The target is a DUF971 domain-containing protein from Endozoicomonadaceae.

Target sequence: MNRRIPTALNVHKISKELSLQYSSDESYKLKAEYLRVLSPSAEVRGHGNPVLQIGKLNIGIIEVEVIGCYAIQISFDDGHDSGIYSWDYLYDLCLNHDTHWDNYIQKIHEAGASRDPAISTVRFL

Starting nanobody, numbered sequentially along its chain: EVQLVESGGGLVQPGGSLRLSCAASGRTSGFNGMGWYRQAPGKGRELVAGITWDGDNTGYADSVKGRFTISRDNAKNTLYLQMNSLRPEDTAVYYCAFYRYVRTGNIIEITEYWGQGTLVTVSS

Predicted structure:
């Protein structure tokens, strides 16, 4: 079996996380912010010019919907619901979390932006 | 209890066609997705094709696109795989899988059900 599909998903609305259980010995917790800033939607991918997502520190998850046998759709409390996360993409987000997160944090720093929505709302972008 | 039984495998020449069937019995309500997988000798099991329970979404492995068609018959609780233009590399044991997603509050549990497989051999 080469495809990794979780056996359980748990939406933690208060701690703002998604838990993914793959086996008794393999599980992950991903922050909603992490999922939101790496959303595979066309809006975030910017048609090949990725749009840096800022001000998402306090993002929560409203709902997760399983799409057929291959993906989930995540609805966030900022109204973003257009991201379809394939099972392969989700597993990549789990395995390579630190790399993805460090890249995002570096982009925030280089842009002089902030993850804090109270600070980021005054940007001239 | 859910039981899945595959049928329709066999020996076929390159370029030939086969139609696989997967009949589900037992507690057959509550499925959300179904698919066909295959396993060649010495290899891992790979997805061939998938379909949602309502039939509105299908997906295919690149190696079978344009040659294989997944379909379902709701009245018979049966999943089909039409395999055309068969090649020697399609030789494998083919398994069907049904997926049940059970939501309890904020938890989604995903259960896989597998058949025992049906052998497809494509050889001159």
């Amino acid at each position: 079996m080469n495809r990794r599909i979780p056996t359980a998903l748990n939406v933690h609305k208060i701690s703002k996380e998604l838990s993914l259980q793959y086996s008794s010995d393999e599980s992950y917790k991903l922050k909603a912010e992490y999922l939101r800033v790496l959303s595979p939607s066309a809006e975030v991918r910017g048609h090949g010019n990725p749009v840096l997502q800022i001000g998402k520190l306090n993002i929560g998850i409203i709902e997760v919907e399983v799409i057929g046998c291959y993906a989930i759709q995540i609805s966030f409390d900022d109204g973003h619901d257009s991201g379809i996360y394939s099972w392969d993409y989700l597993y990549d987000l789990c395995l390579n979390h630190d790399t993805h997160w460090d890249n995002y944090i570096q982009k925030i720093h280089e842009a002089g932006a902030s993850r804090d929505p109270a600070i980021s709302t005054v940007r001239f972008l | 209890e859910v039981q899945l039984v595959e049928s329709g495998g066999g020996l076929v020449q390159p370029g030939g066609s086969l139609r696989l069937s997967c009949a589900a019995s037992g507690r057959t309500s509550g499925f959300n997705g179904m698919g066909w997988y295959r396993q060649a000798p010495g290899k891992g099991r790979e997805l061939v094709a998938g379909i949602t329970w309502d039939g509105d979404n299908t997906g295919y492995a690149d190696s079978v696109k344009g040659r294989f068609t997944i379909s379902r018959d709701n009245a018979k609780n049966t999943l089909y795989l039409q395999m055309n233009s068969l090649r020697p590399e399609d030789t494998a044991v083919y398994y069907c899988a049904f997926y049940r997603y059970v939501r309890t509050g904020n938890i989604i549990e995903i259960t896989e059900y597998w058949g025992q497989g049906t052998l497809v051999t494509v050889s001159s």

All structures and binding effects here are computed, and only experiments could confirm them.

Problem: What happens when the binder's CDR3 takes valine in place of Asn106 and methionine in place of Ile107?

Solution: The predicted effect is strongly negative. Originally, Asn106 pairs backbones with target Val11 and Ile107 rests against target Asn10. The variant cannot be placed reliably, so contacts offer no explanation. The starting design remains the baseline.

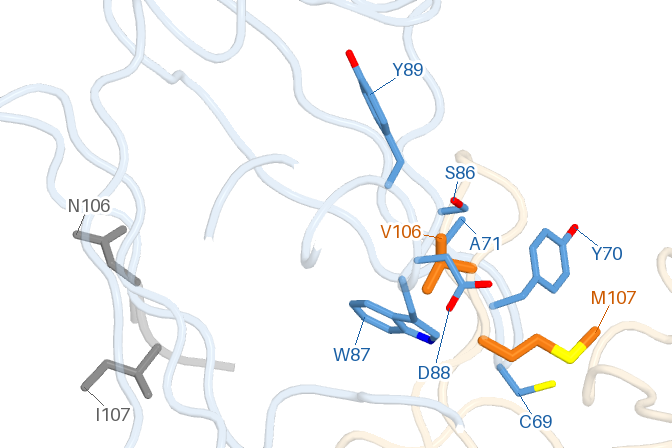
Valine and methionine at 106 and 107, overlaid on the baseline near target Tyr70 and Trp87, with old side chains gray, new ones orange and target residues blue. Only one of the repeated predictions is pictured each time, with dashes for its possible hydrogen bonds; the text counts only contacts that most of the models share.

Problem: How does aspartate in place of Thr52, in CDR2, fare?

Solution: The predicted effect is neutral. Threonine packs against target Gly68, whereas aspartate only grazes it, suggesting that this contact contributes little. Threonine stays.

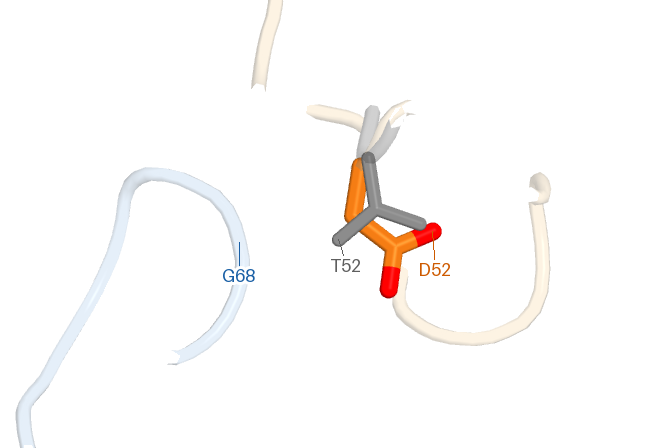
Aspartate in place of Thr52, beside target Gly68.

Problem: What about arginine in place of Asn57, in CDR2, with glycine in place of Asn106?

Solution: Predicted binding hardly moves, and neither is kept. Asn57 brushes target Tyr70; arginine instead reaches target Ile67 and hydrogen-bonds to Gln73. Binder Leu47 and Thr52 also gain packing. Glycine preserves the backbone bond to target Val11 but loses the packing there, so gains and losses may cancel.

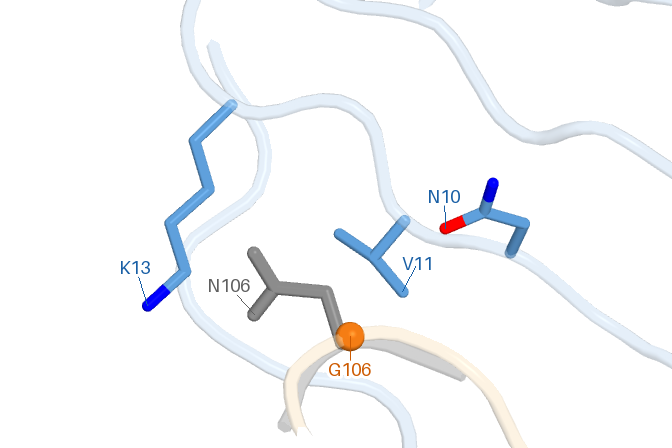
Glycine in place of Asn106, with target Asn10, Val11 and Lys13.

Problem: What does proline in place of Tyr101 do in CDR3?

Solution: The prediction is essentially unchanged, so tyrosine stays. Proline still touches target Val66 but gives up both packing and a hydrogen bond at target Gly68. Those contacts appear dispensable here.

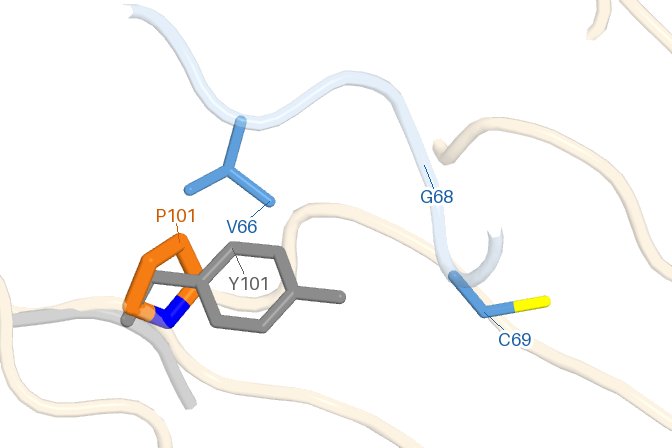
Proline in place of Tyr101, with target Val66, Gly68 and Cys69.

Problem: Suppose CDR3 carries tryptophan in place of Asn106 and leucine in place of Ile108. What follows?

Solution: A large negative effect is predicted, with no dependable binding geometry. In the baseline, Ile108 pairs backbones with target Leu9 and nestles among Leu9, Val64 and Val66. Altered branching there, or a bulky ring beside target Val11, could disturb the fit.

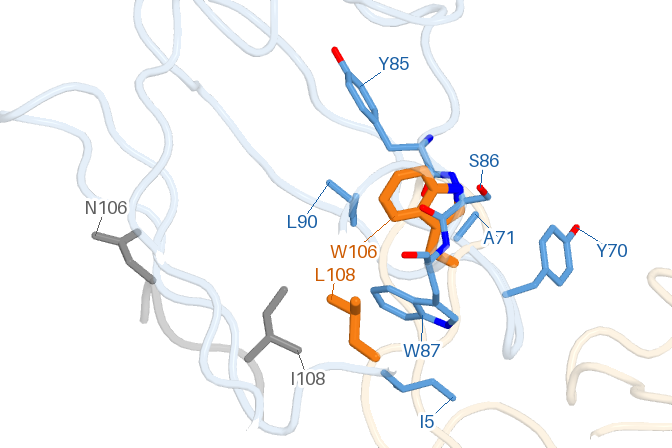
Tryptophan and leucine at 106 and 108, overlaid on the baseline near target Tyr70, Tyr85 and Trp87.

Problem: How about serine in place of Asn57 and aspartate in place of Asn106?

Solution: The pair is predicted to be neutral and is set aside. Serine, like asparagine, only skims target Tyr70. Aspartate retains the contacts with target Val11 and adds packing and a salt bridge with Lys13, without a net benefit.

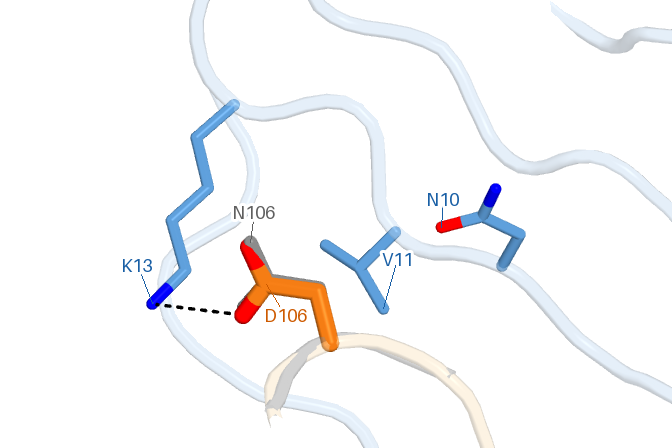
Aspartate in place of Asn106, with target Val11 and Lys13.

Problem: What comes of glutamine in place of Tyr101 with tryptophan in place of Asn106?

Solution: The predicted effect is sharply negative. No trustworthy complex emerges, so the fate of the bonds to target Gly68 and Val11 is unknown. Both variants containing Trp106 behave this way, which casts suspicion on its bulk, although neither isolates it.

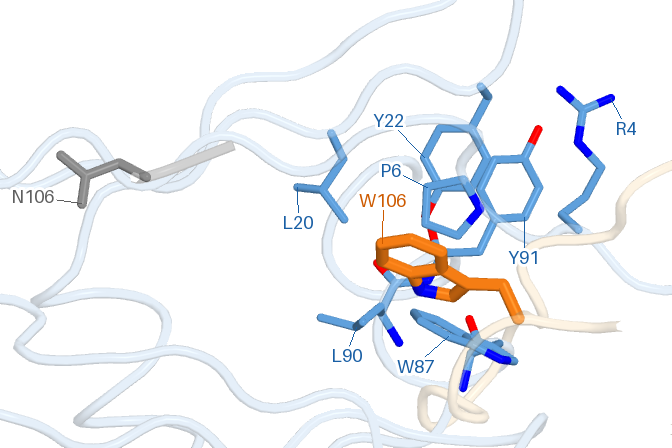
Tryptophan in place of Asn106, overlaid on the baseline near target Pro6, Tyr22 and Trp87.

Problem: What results from histidine in place of Thr52 and, in CDR3, phenylalanine in place of Tyr99?

Solution: The predicted effect is positive, and both enter the baseline. Histidine maintains packing against target Gly68, phenylalanine keeps tyrosine's contacts with target Ile5 and Cys69, and binder framework Leu47 now meets target Tyr70. Shedding a hydroxyl may suit those nonpolar neighbours, but either substitution could be responsible.

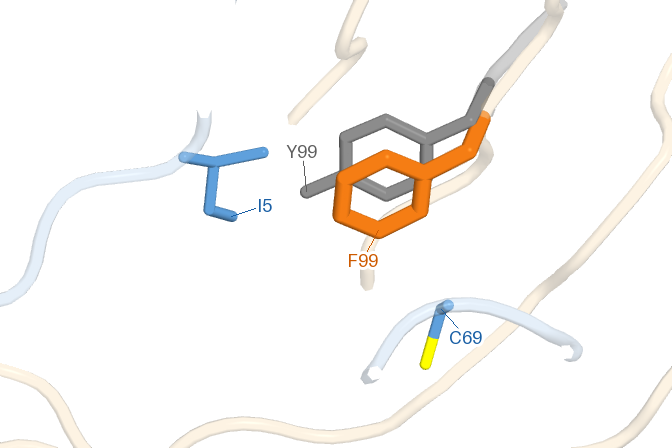
Phenylalanine in place of Tyr99, with target Ile5 and Cys69.

Problem: How does CDR3 respond to aspartate in place of Glu112?

Solution: The predicted effect is heavily negative, and the binder's placement becomes uncertain. Glutamate lies against target Ile5. Aspartate has the same charge on a shorter chain, so it may lose that packing or hold its charge too near a hydrophobic surface.

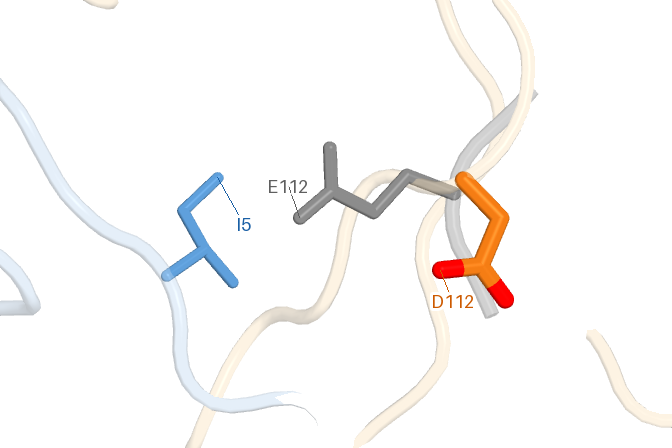
Aspartate in place of Glu112, overlaid on the baseline beside target Ile5.

Problem: What does aspartate in place of Asn106 do alone?

Solution: It makes no appreciable predicted difference, and asparagine stays. Contacts with target Val11 persist, and the salt bridge to target Lys13 forms again. Surface ion pairs often barely repay the cost of displacing water, which may apply here.

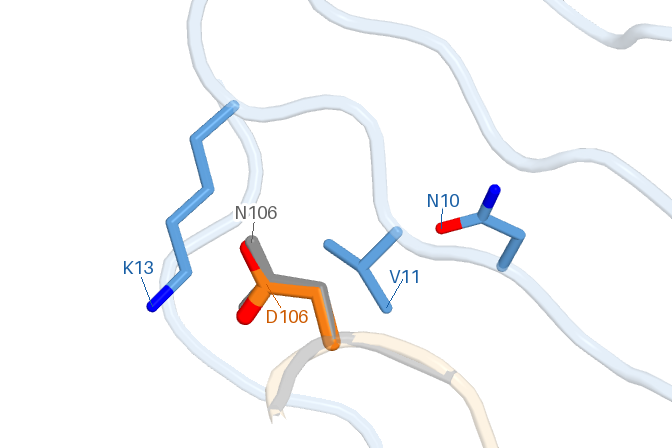
Aspartate in place of Asn106, with target Asn10, Val11 and Lys13.

Problem: In CDR1, what follows from glutamate in place of Gly33?

Solution: A negative effect is predicted. Glycine scarcely reaches target Gly68 and Cys69. Glutamate packs against that Gly68, but binder His52 loses its own packing there, suggesting that the long, charged newcomer crowds its neighbour.

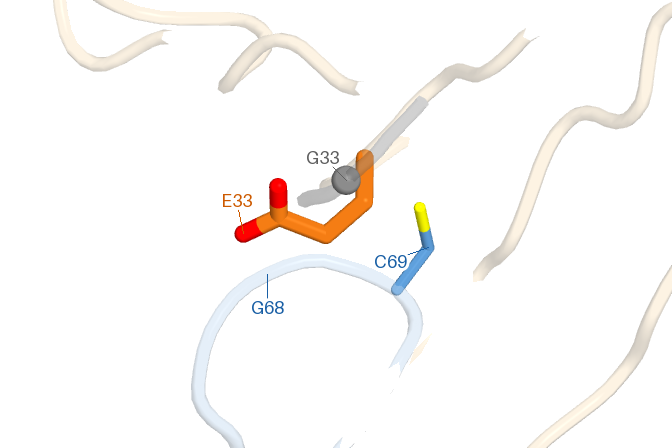
Glutamate in place of Gly33, with target Gly68 and Cys69.

Problem: And alanine in place of Gly33, with arginine in place of Ile107?

Solution: Together they have a positive predicted effect and join the baseline. Alanine turns glancing contacts with target Gly68 and Cys69 into packing, while arginine rests on target Asn10 as isoleucine does. A methyl filling a small gap is a plausible explanation, though alanine is not tested alone.

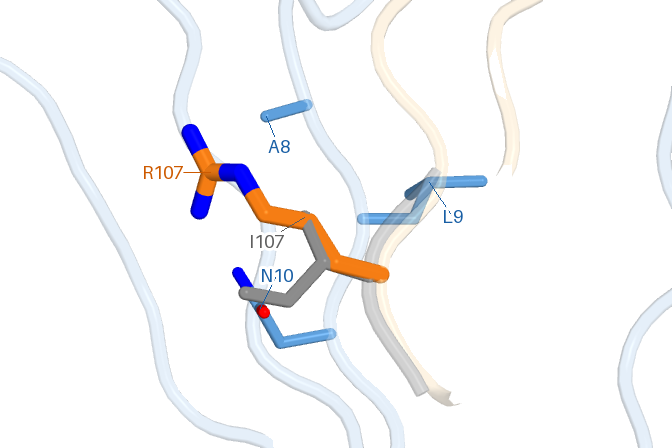
Arginine in place of Ile107, with target Ala8, Leu9 and Asn10.

Problem: What happens with lysine in place of Tyr101 and serine in place of Ile110, both in CDR3?

Solution: The predicted effect is very negative, leaving no credible bound arrangement. Baseline Tyr101 contacts target Val66 and Gly68, while Ile110 pairs backbones with target Thr7 and packs against Pro6, Thr7 and Trp87. Small, polar serine probably fills that space poorly, and lysine may contribute too.

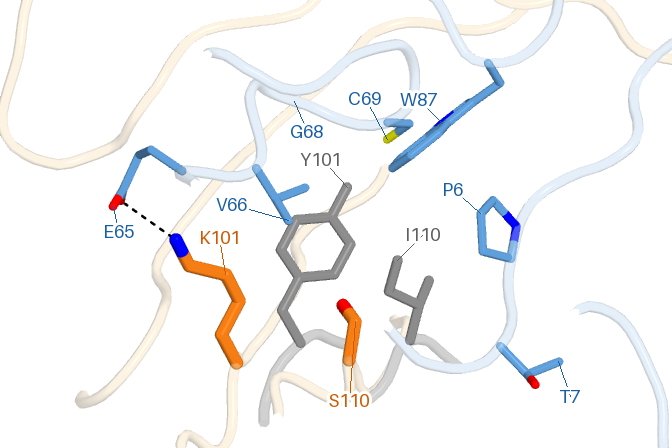
Lysine and serine at 101 and 110, with target Pro6, Val66, Gly68 and Trp87.

Problem: What about glutamate in place of Tyr101 and phenylalanine in place of Ile110?

Solution: This pair has a strongly negative predicted effect. Glutamate still touches target Val66 but loses the hydrogen bond to Gly68. Phenylalanine keeps the backbone bond to target Thr7, trading packing there for Leu9 and Val66. Since proline at 101 loses the same hydrogen bond harmlessly, the new charge or the larger ring is a likelier cause.

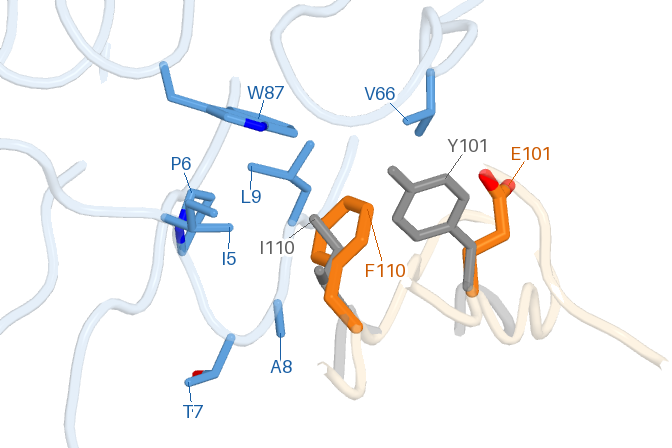
Glutamate and phenylalanine at 101 and 110, with target Pro6, Leu9, Val66 and Trp87.

Problem: How do isoleucine in place of Phe99 and proline in place of Ile108 fare?

Solution: Their predicted effect is severely negative, and the complex cannot be modelled with confidence. Proline lacks an amide hydrogen and could break the backbone pairing with target Leu9. Removing the ring against target Ile5 and Cys69 may also matter.

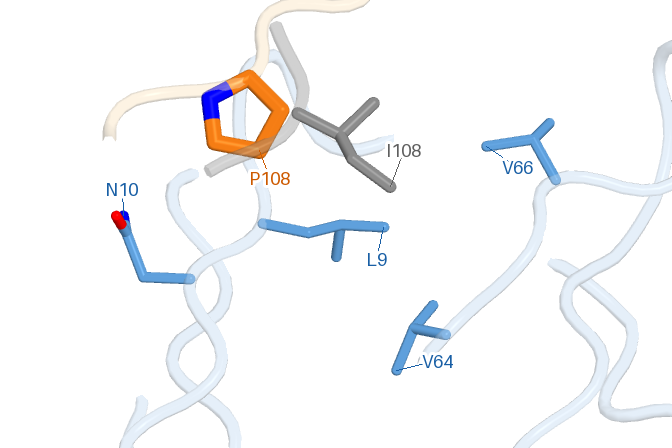
Proline in place of Ile108, overlaid on the baseline near target Leu9, Val64 and Val66.

Problem: What does glutamine in place of Glu112 do?

Solution: Its predicted effect is positive, and it is carried forward. Glutamine keeps the packing against target Ile5 and adds a hydrogen bond to the backbone of Asn2. In the binder framework, Trp114 gains contact with target Met1 and Asn2, while Arg45 loses a hydrogen bond to target Arg3. An uncharged amide with glutamate's reach can donate hydrogen bonds, which may explain the gain.

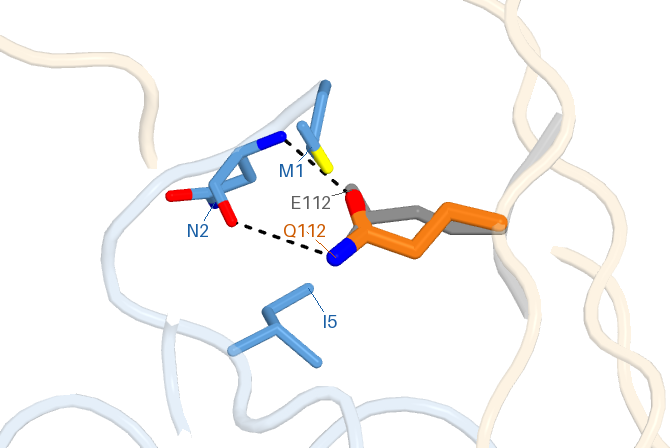
Glutamine in place of Glu112, with target Met1, Asn2 and Ile5.

Problem: What comes of leucine in place of Glu109, in CDR3?

Solution: The predicted effect is negligible, so glutamate stays. Either residue only grazes target Thr7 and Ala8, apparently leaving a hydrophobic side chain little to grip.

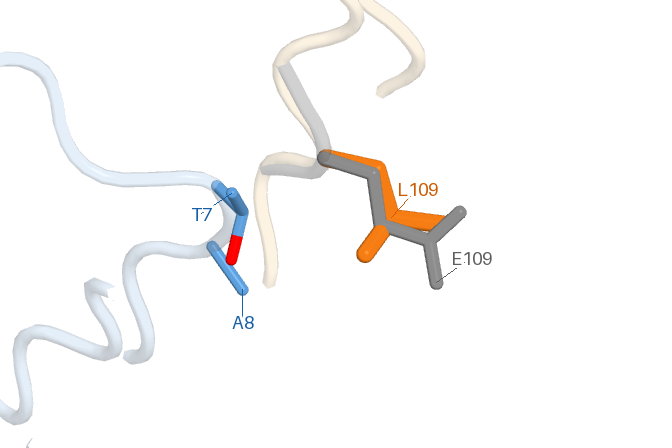
Leucine in place of Glu109, with target Thr7 and Ala8.

Problem: What results from proline in place of Gly35, in CDR1, with phenylalanine in place of Ile110?

Solution: The predicted effect is negative. Proline tightens a faint contact with target Cys69, and phenylalanine adds target Val66 to isoleucine's partners. However, binder Tyr37 and His52 lose their hydrogen bonds to the target backbone at Cys69 and Gly68, and binder Ile108 leaves target Val64. Added bulk seems to displace existing contacts, though the two substitutions cannot be separated.

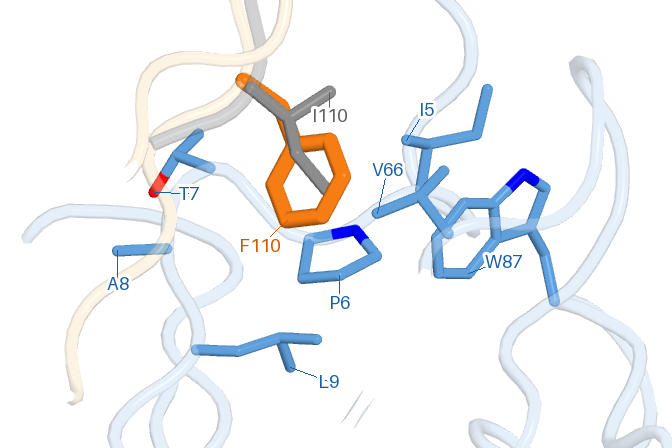
Phenylalanine in place of Ile110, with target Pro6, Leu9, Val66 and Trp87.

The best design carries Ala33, His52, Phe99, Arg107 and Gln112, and its predicted improvement over the starting nanobody is large.

Final sequence: EVQLVESGGGLVQPGGSLRLSCAASGRTSGFNAMGWYRQAPGKGRELVAGIHWDGDNTGYADSVKGRFTISRDNAKNTLYLQMNSLRPEDTAVYYCAFFRYVRTGNRIEITQYWGQGTLVTVSS

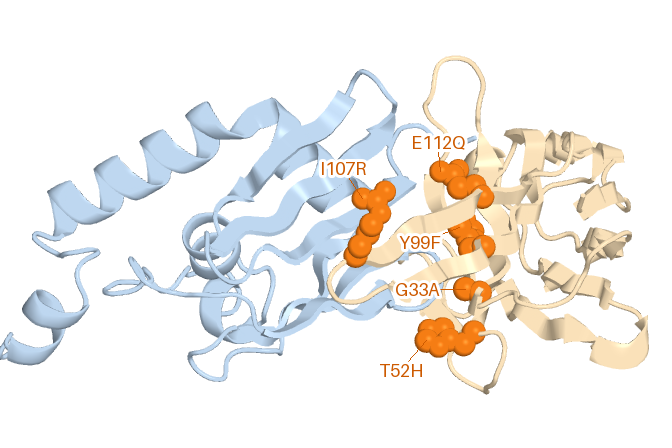
The final complex, with the target pale blue, the binder pale orange and side chains that differ from the start as orange spheres.

Against this target, the predictions favor a CDR3 whose positions 106, 108 and 110 pair backbones with the target strand at Val11, Leu9 and Thr7. Isoleucine suits 108, against target Val64 and Val66, and also 110, against target Pro6 and Trp87. The favored binder has an aromatic ring at 99 over target Ile5 and Cys69, with small Ala33 and His52 beside target Gly68, although these choices are tested only in pairs. The clearest single preference is glutamine at 112, long enough to reach target Ile5 and able to bond to the backbone of Asn2.

Binder position 106 accepts asparagine, aspartate or, in a paired variant, glycine, while 109 accepts glutamate or leucine. The predictions disfavor aspartate at 112 and glutamate at 33. With less certainty, since each comes with another substitution, they also argue against tryptophan at 106, proline at 108, and serine or phenylalanine at 110.